A phenylalanine on a helix of the target, an archaeal ArsR family transcriptional regulator, was the landmark of this site, touched by side chains from two helices of the 67-residue starting minibinder. Beside it ran a hydrophobic patch with charged residues along its edges.

Target sequence: MVPYDRCFRTLANPLRIRIIELLKKRPMAVGELSKQLNAERSKVSHALKKLKECNFVESERRGKYNIYSLTKSVLNDVKVKGNIFDVIKTHVEKYCKNKRRCRV

Starting binder: HLSPEEKRKQDERLLSAFLEFAEVLKAYAKEKGETEKFKKYIEKRMEFFKGHGVNPELVEEVYKKLQ

Predicted structure:
């Protein structure tokens, strides 16, 4: 059995689930995520860091801002109509186990 | 090599983490009106755990807690 427990603990957070849902729609900066979630910037930034450590999201600098998106390999495997359950399933089965940080 | 006791503790740790996540996902699914999709996801995940060597009695305990 592969050690998915770290991925599950990462996802055991309502804010992190909501972030994944929003990023499934399109890439966003921390400020936009904070506004849409009505959550403090620091809490959103921390959640993004945790999601990035488990390879759920990646970031790209555009000017002064970092733009976050779901990891592109996950997006390639999840159909446009796929729901958040499909995103989580795909990541846990295919991408989490290939990263050392997700195994522990 | 894991002893039977070590294997059981590994399974318990995995399933405890999954249960915490599943409770959050259940609340999300209820909020979105997607309870049926949540049920289907859980059922498939339970089969996955049993098929990959996770203790089936522990898996059933988690399934019961999520009903």
């Amino acid at each position: 059995m592969v050690p998915y427990d770290r991925c599950f603990r990462t996802l055991a957070n309502p804010l992190r689930i909501r972030i994944i849902e929003l990023l499934k729609k399109r890439p966003m900066a921390v400020g936009e995520l904070s506004k849409q979630l009505n959550a403090e910037r620091s809490k959103v930034s921390h959640a993004l860091k945790k999601l990035k450590e488990c390879n759920f999201v990646e970031s790209e600098r555009r000017g002064k801002y970092n733009i976050y998106s779901l990891t592109k390999s996950v997006l390639n495997d999840v159909k446009v109509k796929g729901n958040i359950f499909d995103v989580i399933k795909t990541h846990v089965e295919k991408y989490c186990k290939n990263k050392r940080r997700c195994r522990v | 090599h894991l002893s039977p006791e070590e294997k059981r503790k590994q399974d318990e740790r995995l399933l405890s983490a999954f249960l915490e996540f599943a409770e959050v996902l259940k609340a999300y699914a209820k909020e979105k009106g997607e309870t049926e999709k949540f049920k289907k996801y859980i059922e498939k995940r339970m089969e996955f755990f049993k098929g990959h060597g996770v203790n089936p009695e522990l898996v059933e305990e988690v399934y019961k807690k999520l009903q």

Every structure and outcome here was computed, and none was measured. Residues belong to the binder unless identified as the target's.

## A17H and Y41W

With A17H and Y41W, computed binding fell far below that of the starting design. Ala17 had rested against target Asp5 and Arg9, and Tyr41 against target Phe85 and Lys89. Either larger side chain may have crowded the interface, but the mutant had no reliable pose to inspect.

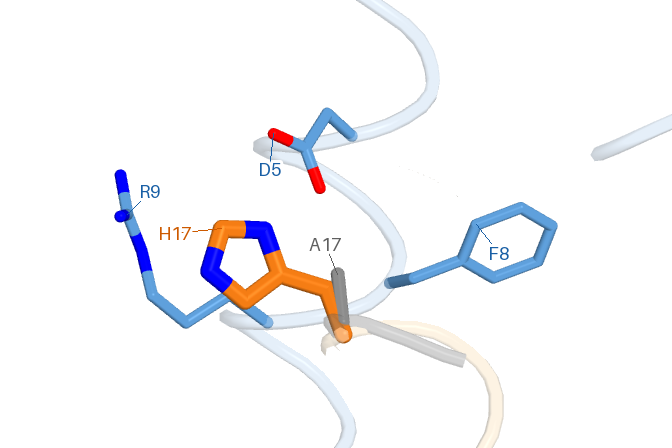
A17H beside target Asp5, Phe8 and Arg9, with the old side chain gray, the new one orange and target residues blue. Throughout, dashed lines are the polar contacts of just the one model drawn; only those that persist from model to model count as bonds in the text.

## E20W and K32H

E20W with K32H made a much poorer predicted binder, which could not be placed with confidence. Glu20 had only grazed target Ala12, while Lys32 had formed a salt bridge with target Glu21. Histidine, shorter and mostly uncharged, would probably sustain that pairing poorly.

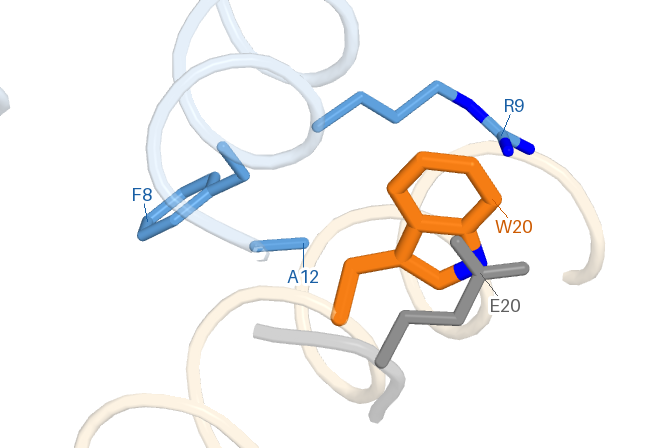
E20W near target Phe8, Arg9 and Ala12.

## R13N and Y28V

The pair R13N and Y28V was predicted to be strongly deleterious. Arg13 had paired with target Asp5, and Tyr28 had covered target Ile17, Glu21 and Ile84, hydrogen bonding to the glutamate. No dependable complex emerged, perhaps because a charge and a broad ring were lost together.

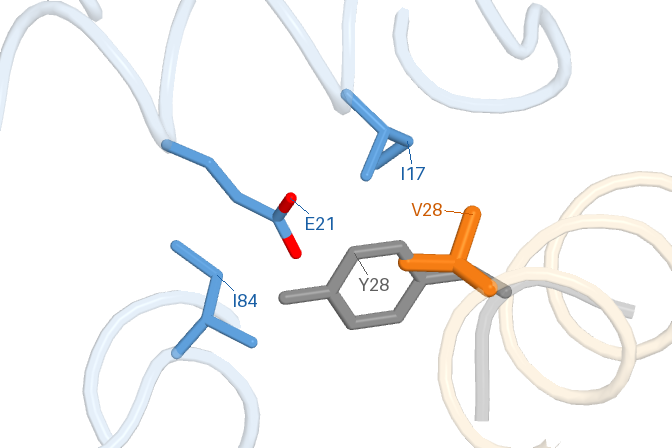
Y28V with target Ile17, Glu21 and Ile84.

## F18R and K37N

The modelled interaction got much weaker with F18R and K37N. Phe18 had contacted target Phe8, and Lys37 had lain against target Phe85. The new arrangement was uncertain, though putting a charge into a hydrophobic contact was a plausible cost.

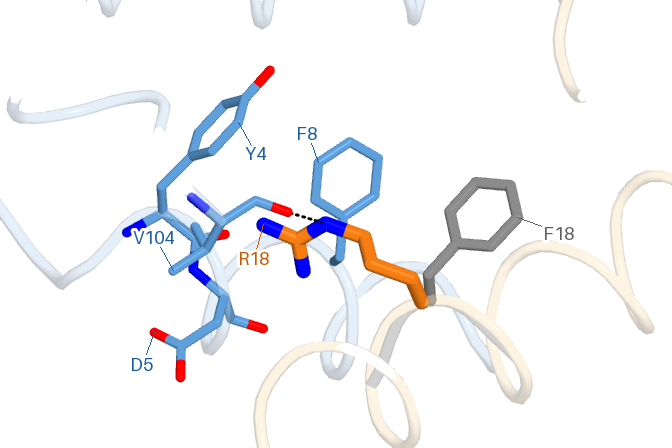
F18R and target Tyr4, Asp5, Phe8 and Val104.

## Y28F and E34Q

Y28F and E34Q gave a better predicted binder, which replaced the starting design as the running best. Phe28, on the first helix, lost the hydrogen bond to target Glu21 but kept the ring's packing and added target Arg18. Gln34, on the second helix, stayed against target Phe85, which Ala29 now reached too. Less polar surroundings may have suited this patch, but neither replacement could be credited alone.

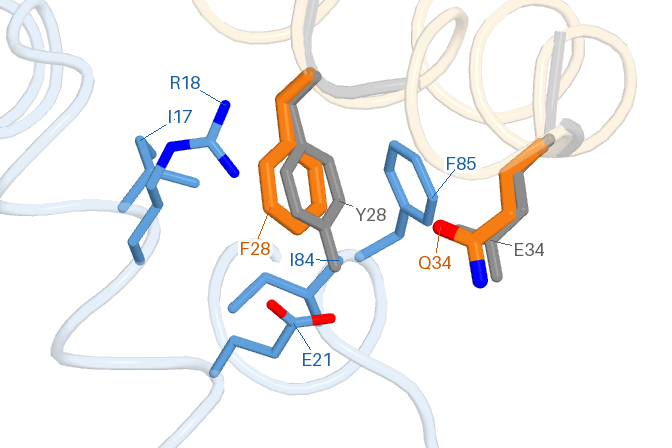
Y28F and E34Q among target Ile17, Arg18, Glu21, Ile84 and Phe85.

## A29L and V54I

By the model, adding A29L and V54I made the design far less likely to bind. Ala29 had touched target Phe85, whereas Val54 lay in a loop without lasting target contact. Leucine may have been too large, although no trustworthy pose was available to confirm this.

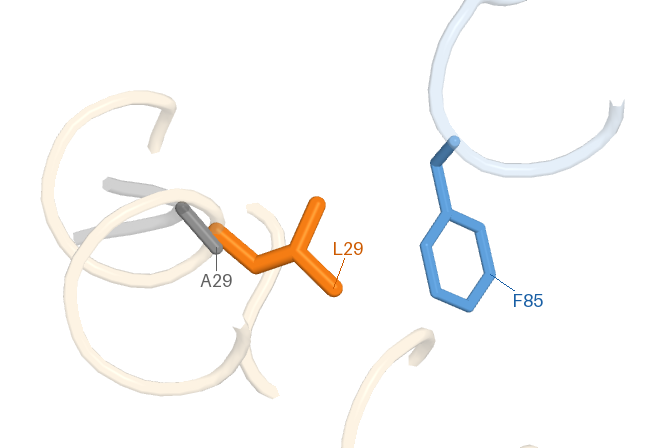
A29L next to target Phe85.

## V24N and K32Y

Computed binding dropped sharply with V24N and K32Y, and the binder's placement became uncertain. Val24 had fitted against target Ala12, Asn13 and Pro14, a surface that probably suited a polar amide less well. Tyrosine also removed the charge that Lys32 had offered target Glu21.

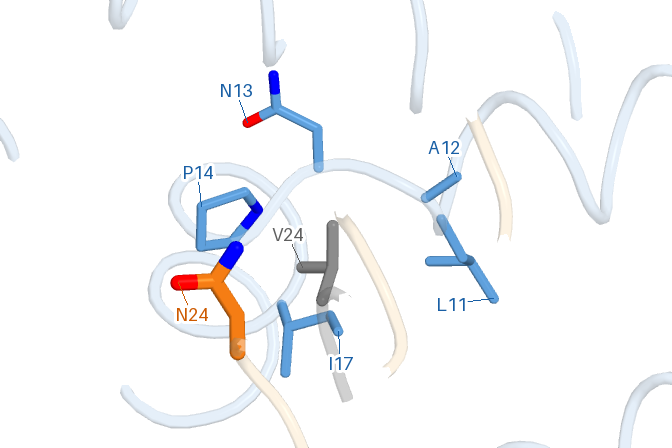
V24N with target Ala12, Asn13, Pro14 and their neighbours.

## L25Y and K37V

The mutant carrying L25Y and K37V was a far poorer predicted binder. Both original side chains had leaned on target Phe85. No convincing complex was obtained, so crowding by tyrosine and the shorter reach of valine remained only possible causes.

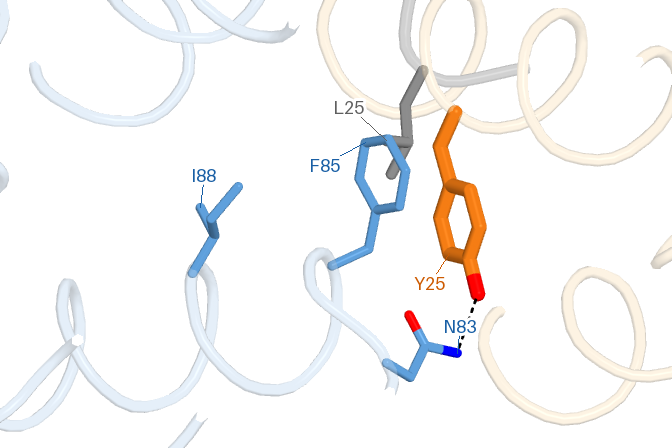
L25Y near target Asn83, Phe85 and Ile88.

## Y41F and K44E

The modelled interaction got stronger with Y41F and K44E, and both were carried forward. Phe41 kept the contacts of tyrosine with target Phe85, Ile88 and Lys89. Lys44 had lacked a steady partner, but Glu44 formed a salt bridge with target Lys89. The charge reversal, the less polar ring or both may have helped, even though Arg45 now lay close to that same positive lysine.

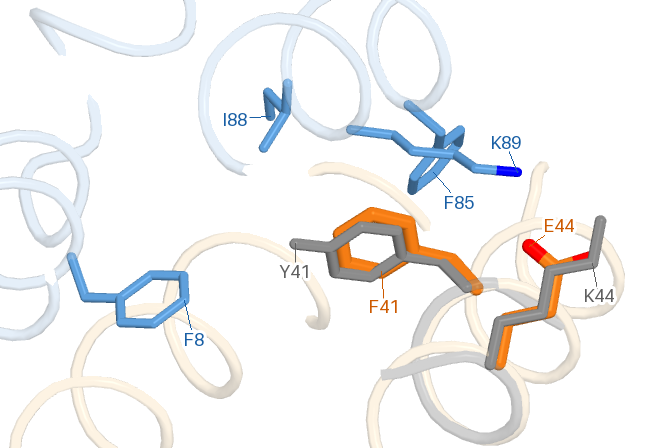
Y41F and K44E with target Phe8, Phe85, Ile88 and Lys89.

## Q10K and A29Q

Together, Q10K and A29Q were predicted to be highly deleterious. Position 10 exchanged a faint contact with target Met1 for packing against target Val104, while Gln29 kept little of alanine's contact with target Phe85. As with A29L, this suggested limited room at position 29, though Lys10 could have contributed.

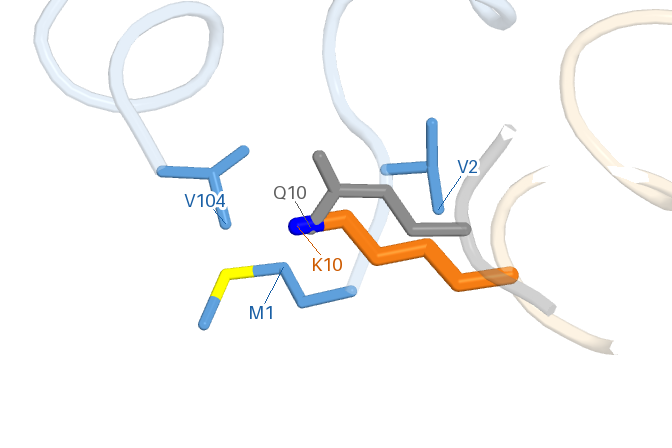
Q10K beside target Met1, Val2 and Val104.

## L14F and F28V

L14F and F28V sent computed binding steeply down. Phe14 met target Tyr4 and Phe8, as leucine had. Val28, however, touched target Pro14 in place of Ile17, Arg18, Glu21 and Ile84, and Ala29 lost target Phe85. Losing the ring was the likelier cause, and new packing by Leu25 and Lys32 did not compensate.

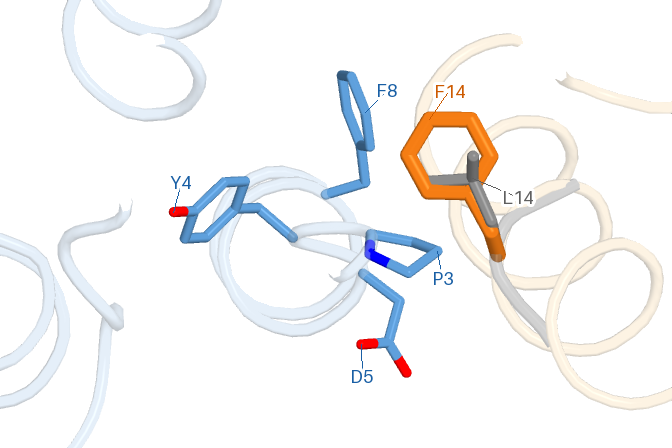
L14F with target Pro3, Tyr4, Asp5 and Phe8.

## K37E and R45M

With K37E and R45M the design was more likely to bind, by the model, and became the running best. Glu37 remained against target Phe85. Met45 gave up arginine's salt bridge with target Glu93, but removed a like charge near target Lys89 and settled on target Val92. Phe48 also reached that valine, and Glu44 now packed against the lysine. Hydrophobic contact and reduced repulsion may have outweighed the lost bridge, although the share due to K37E was unknown.

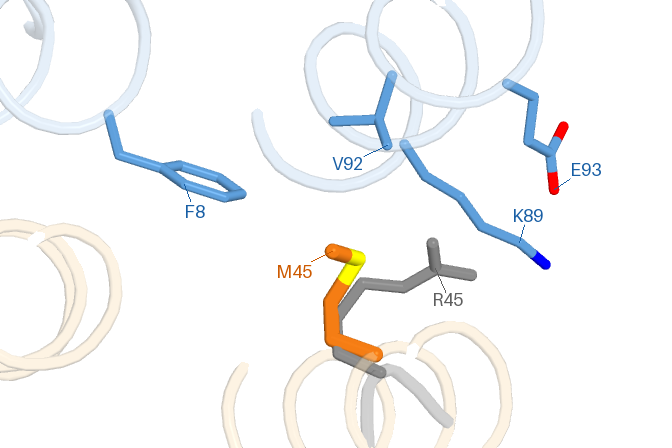
R45M among target Phe8, Lys89, Val92 and Glu93.

## E31D and F41Y

E31D with F41Y yielded a poorer predicted binder. Asp31 lost the salt bridge from Glu31 to target Arg18, presumably for lack of reach. Tyr41 no longer touched target Ile88, and Met45 shifted from target Val92 to Phe8. Either helix could therefore have accounted for the decline.

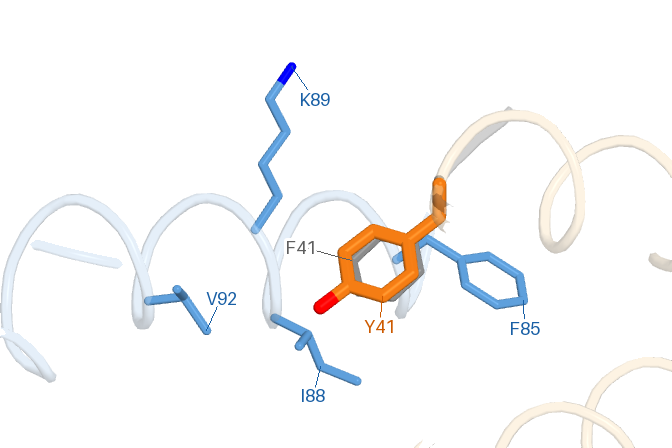
F41Y near target Phe85, Ile88, Lys89 and Val92.

## L25F and F49Y

Computed binding went down with L25F and F49Y. Phe25 retained leucine's contacts with target Ile17, Phe85 and Ile88 and added Ile84, while Tyr49 stayed on target Phe8. These contacts did not explain the loss.

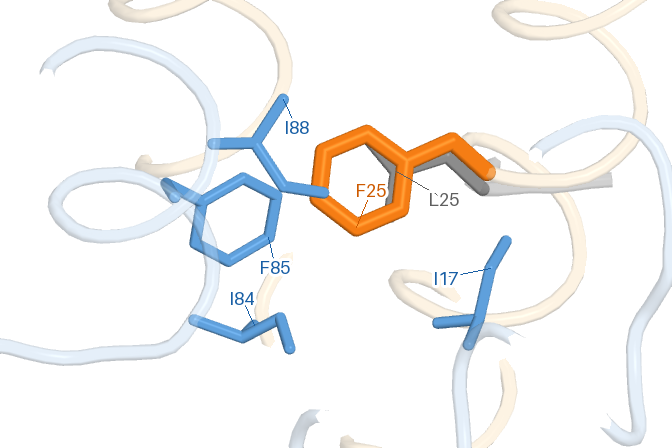
L25F with target Ile17, Ile84, Phe85 and Ile88.

## Q10R and F41Y

Combining Q10R with F41Y made the modelled interaction much weaker. Position 10 remained marginal, brushing target Val2 instead of Arg103. Tyr41 again lost target Ile88, as did Leu25 this time, and Met45 again left target Val92. The recurrence suggested that the hydroxyl disturbed local packing, and Arg10 may have added to the cost.

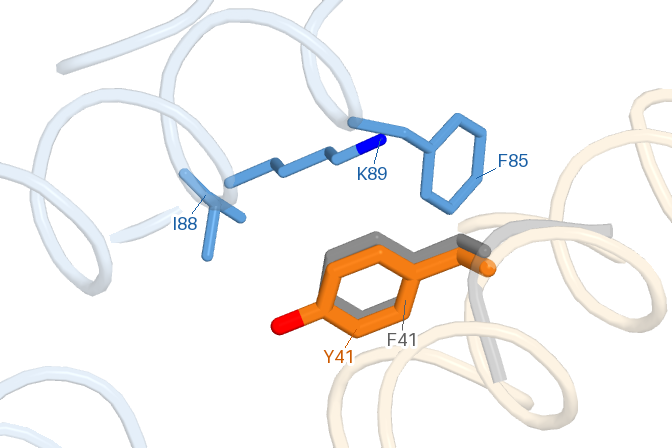
F41Y beside target Phe85, Ile88 and Lys89.

## Q10E and F28Y

Q10E and F28Y were predicted to be about neutral and were not kept. Glu10 had no stable target contact. Tyr28 regained its hydrogen bond to target Glu21 but lost target Ile84, and Lys32 lost its salt bridge. These changes may have roughly cancelled, suggesting that either ring was acceptable.

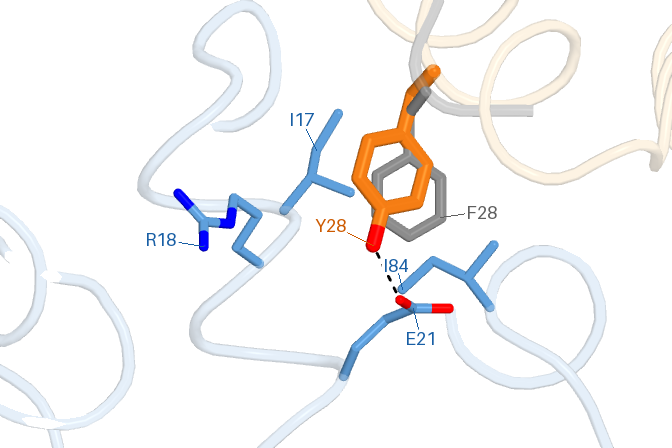
F28Y with target Ile17, Arg18, Glu21 and Ile84.

## F18L and F21E

By the model, F18L and F21E left the design far less likely to bind, with no well-defined pose. Phe18 had met target Phe8, and Phe21 had nestled among target Phe8, Leu11, Ala12 and Ile88. Burying a carboxylate there would probably be costly, and the smaller Leu18 may also have mattered.

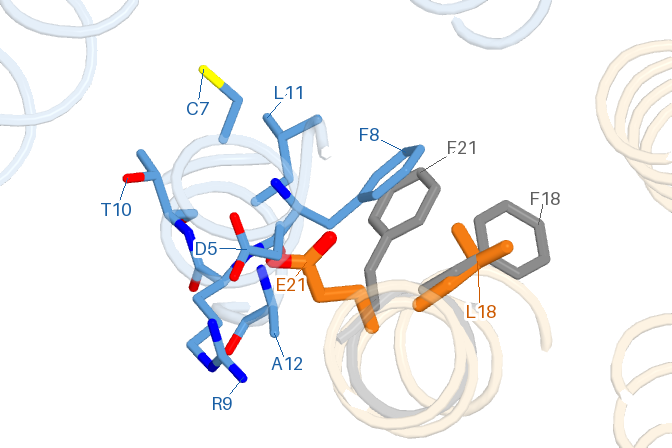
F21E and F18L laid onto the earlier design's pose, near target Phe8, Leu11 and Ala12.

## Q10M and E37Q

Computed binding was essentially unchanged by Q10M and E37Q, so the running best stood. Met10 lay against target Arg103, which glutamine had only skimmed, and Gln37 stayed on target Phe85. A negative charge at position 37 thus appeared dispensable.

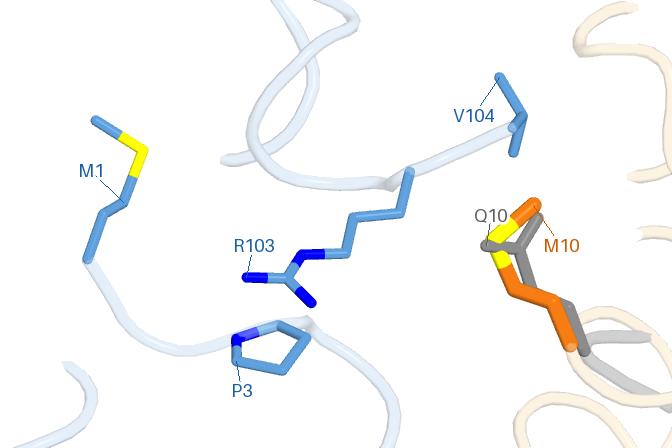
Q10M near target Met1, Pro3, Arg103 and Val104.

## A17V and F48I

A17V and F48I produced a much poorer predicted binder. Val17 added target Phe8 to alanine's contacts, while Ile48 kept target Glu93 but lost Val92 and Cys96. Extra bulk at position 17, reduced coverage at position 48 or both could have been responsible.

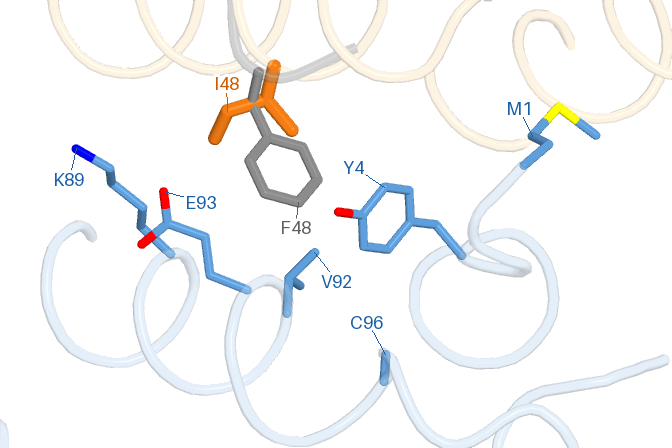
F48I with target residues including Val92, Glu93 and Cys96.

## The final design

The best design overall carried Y28F, E34Q, K37E, Y41F, K44E and R45M, and was a far better predicted binder than the start.

Final binder: HLSPEEKRKQDERLLSAFLEFAEVLKAFAKEKGQTEEFKKFIEEMMEFFKGHGVNPELVEEVYKKLQ

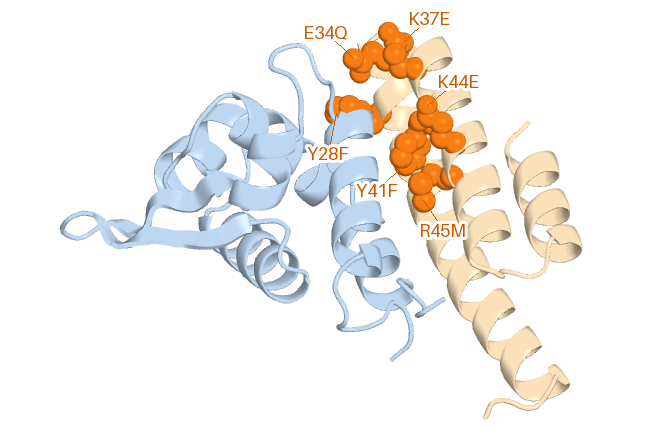
The final complex, with the target pale blue, the binder pale orange and side chains that differ from the start as orange spheres.

The predictions favored a hydrophobic face spread over two helices. On the first, Leu14, Phe18 and Phe21 gathered around target Phe8, Val24 met target Pro14, Leu25 lay on target Phe85, and an aromatic ring at position 28 covered target Ile17. On the second, Phe38 and Phe41 met target Phe85, Met45 and Phe48 covered target Val92, and Phe49 touched target Phe8. At the edges, the favored design paired Glu31, Lys32 and Glu44 with target Arg18, Glu21 and Lys89, respectively.

Because replacements came in pairs, individual preferences remained inferences. On that footing, the predictions favored keeping alanine at positions 17 and 29, and avoiding charge at 18 and 21, a polar amide at 24, an aromatic ring at 25, smaller branched side chains at 28 and 48, and a hydroxyl on the ring at 41.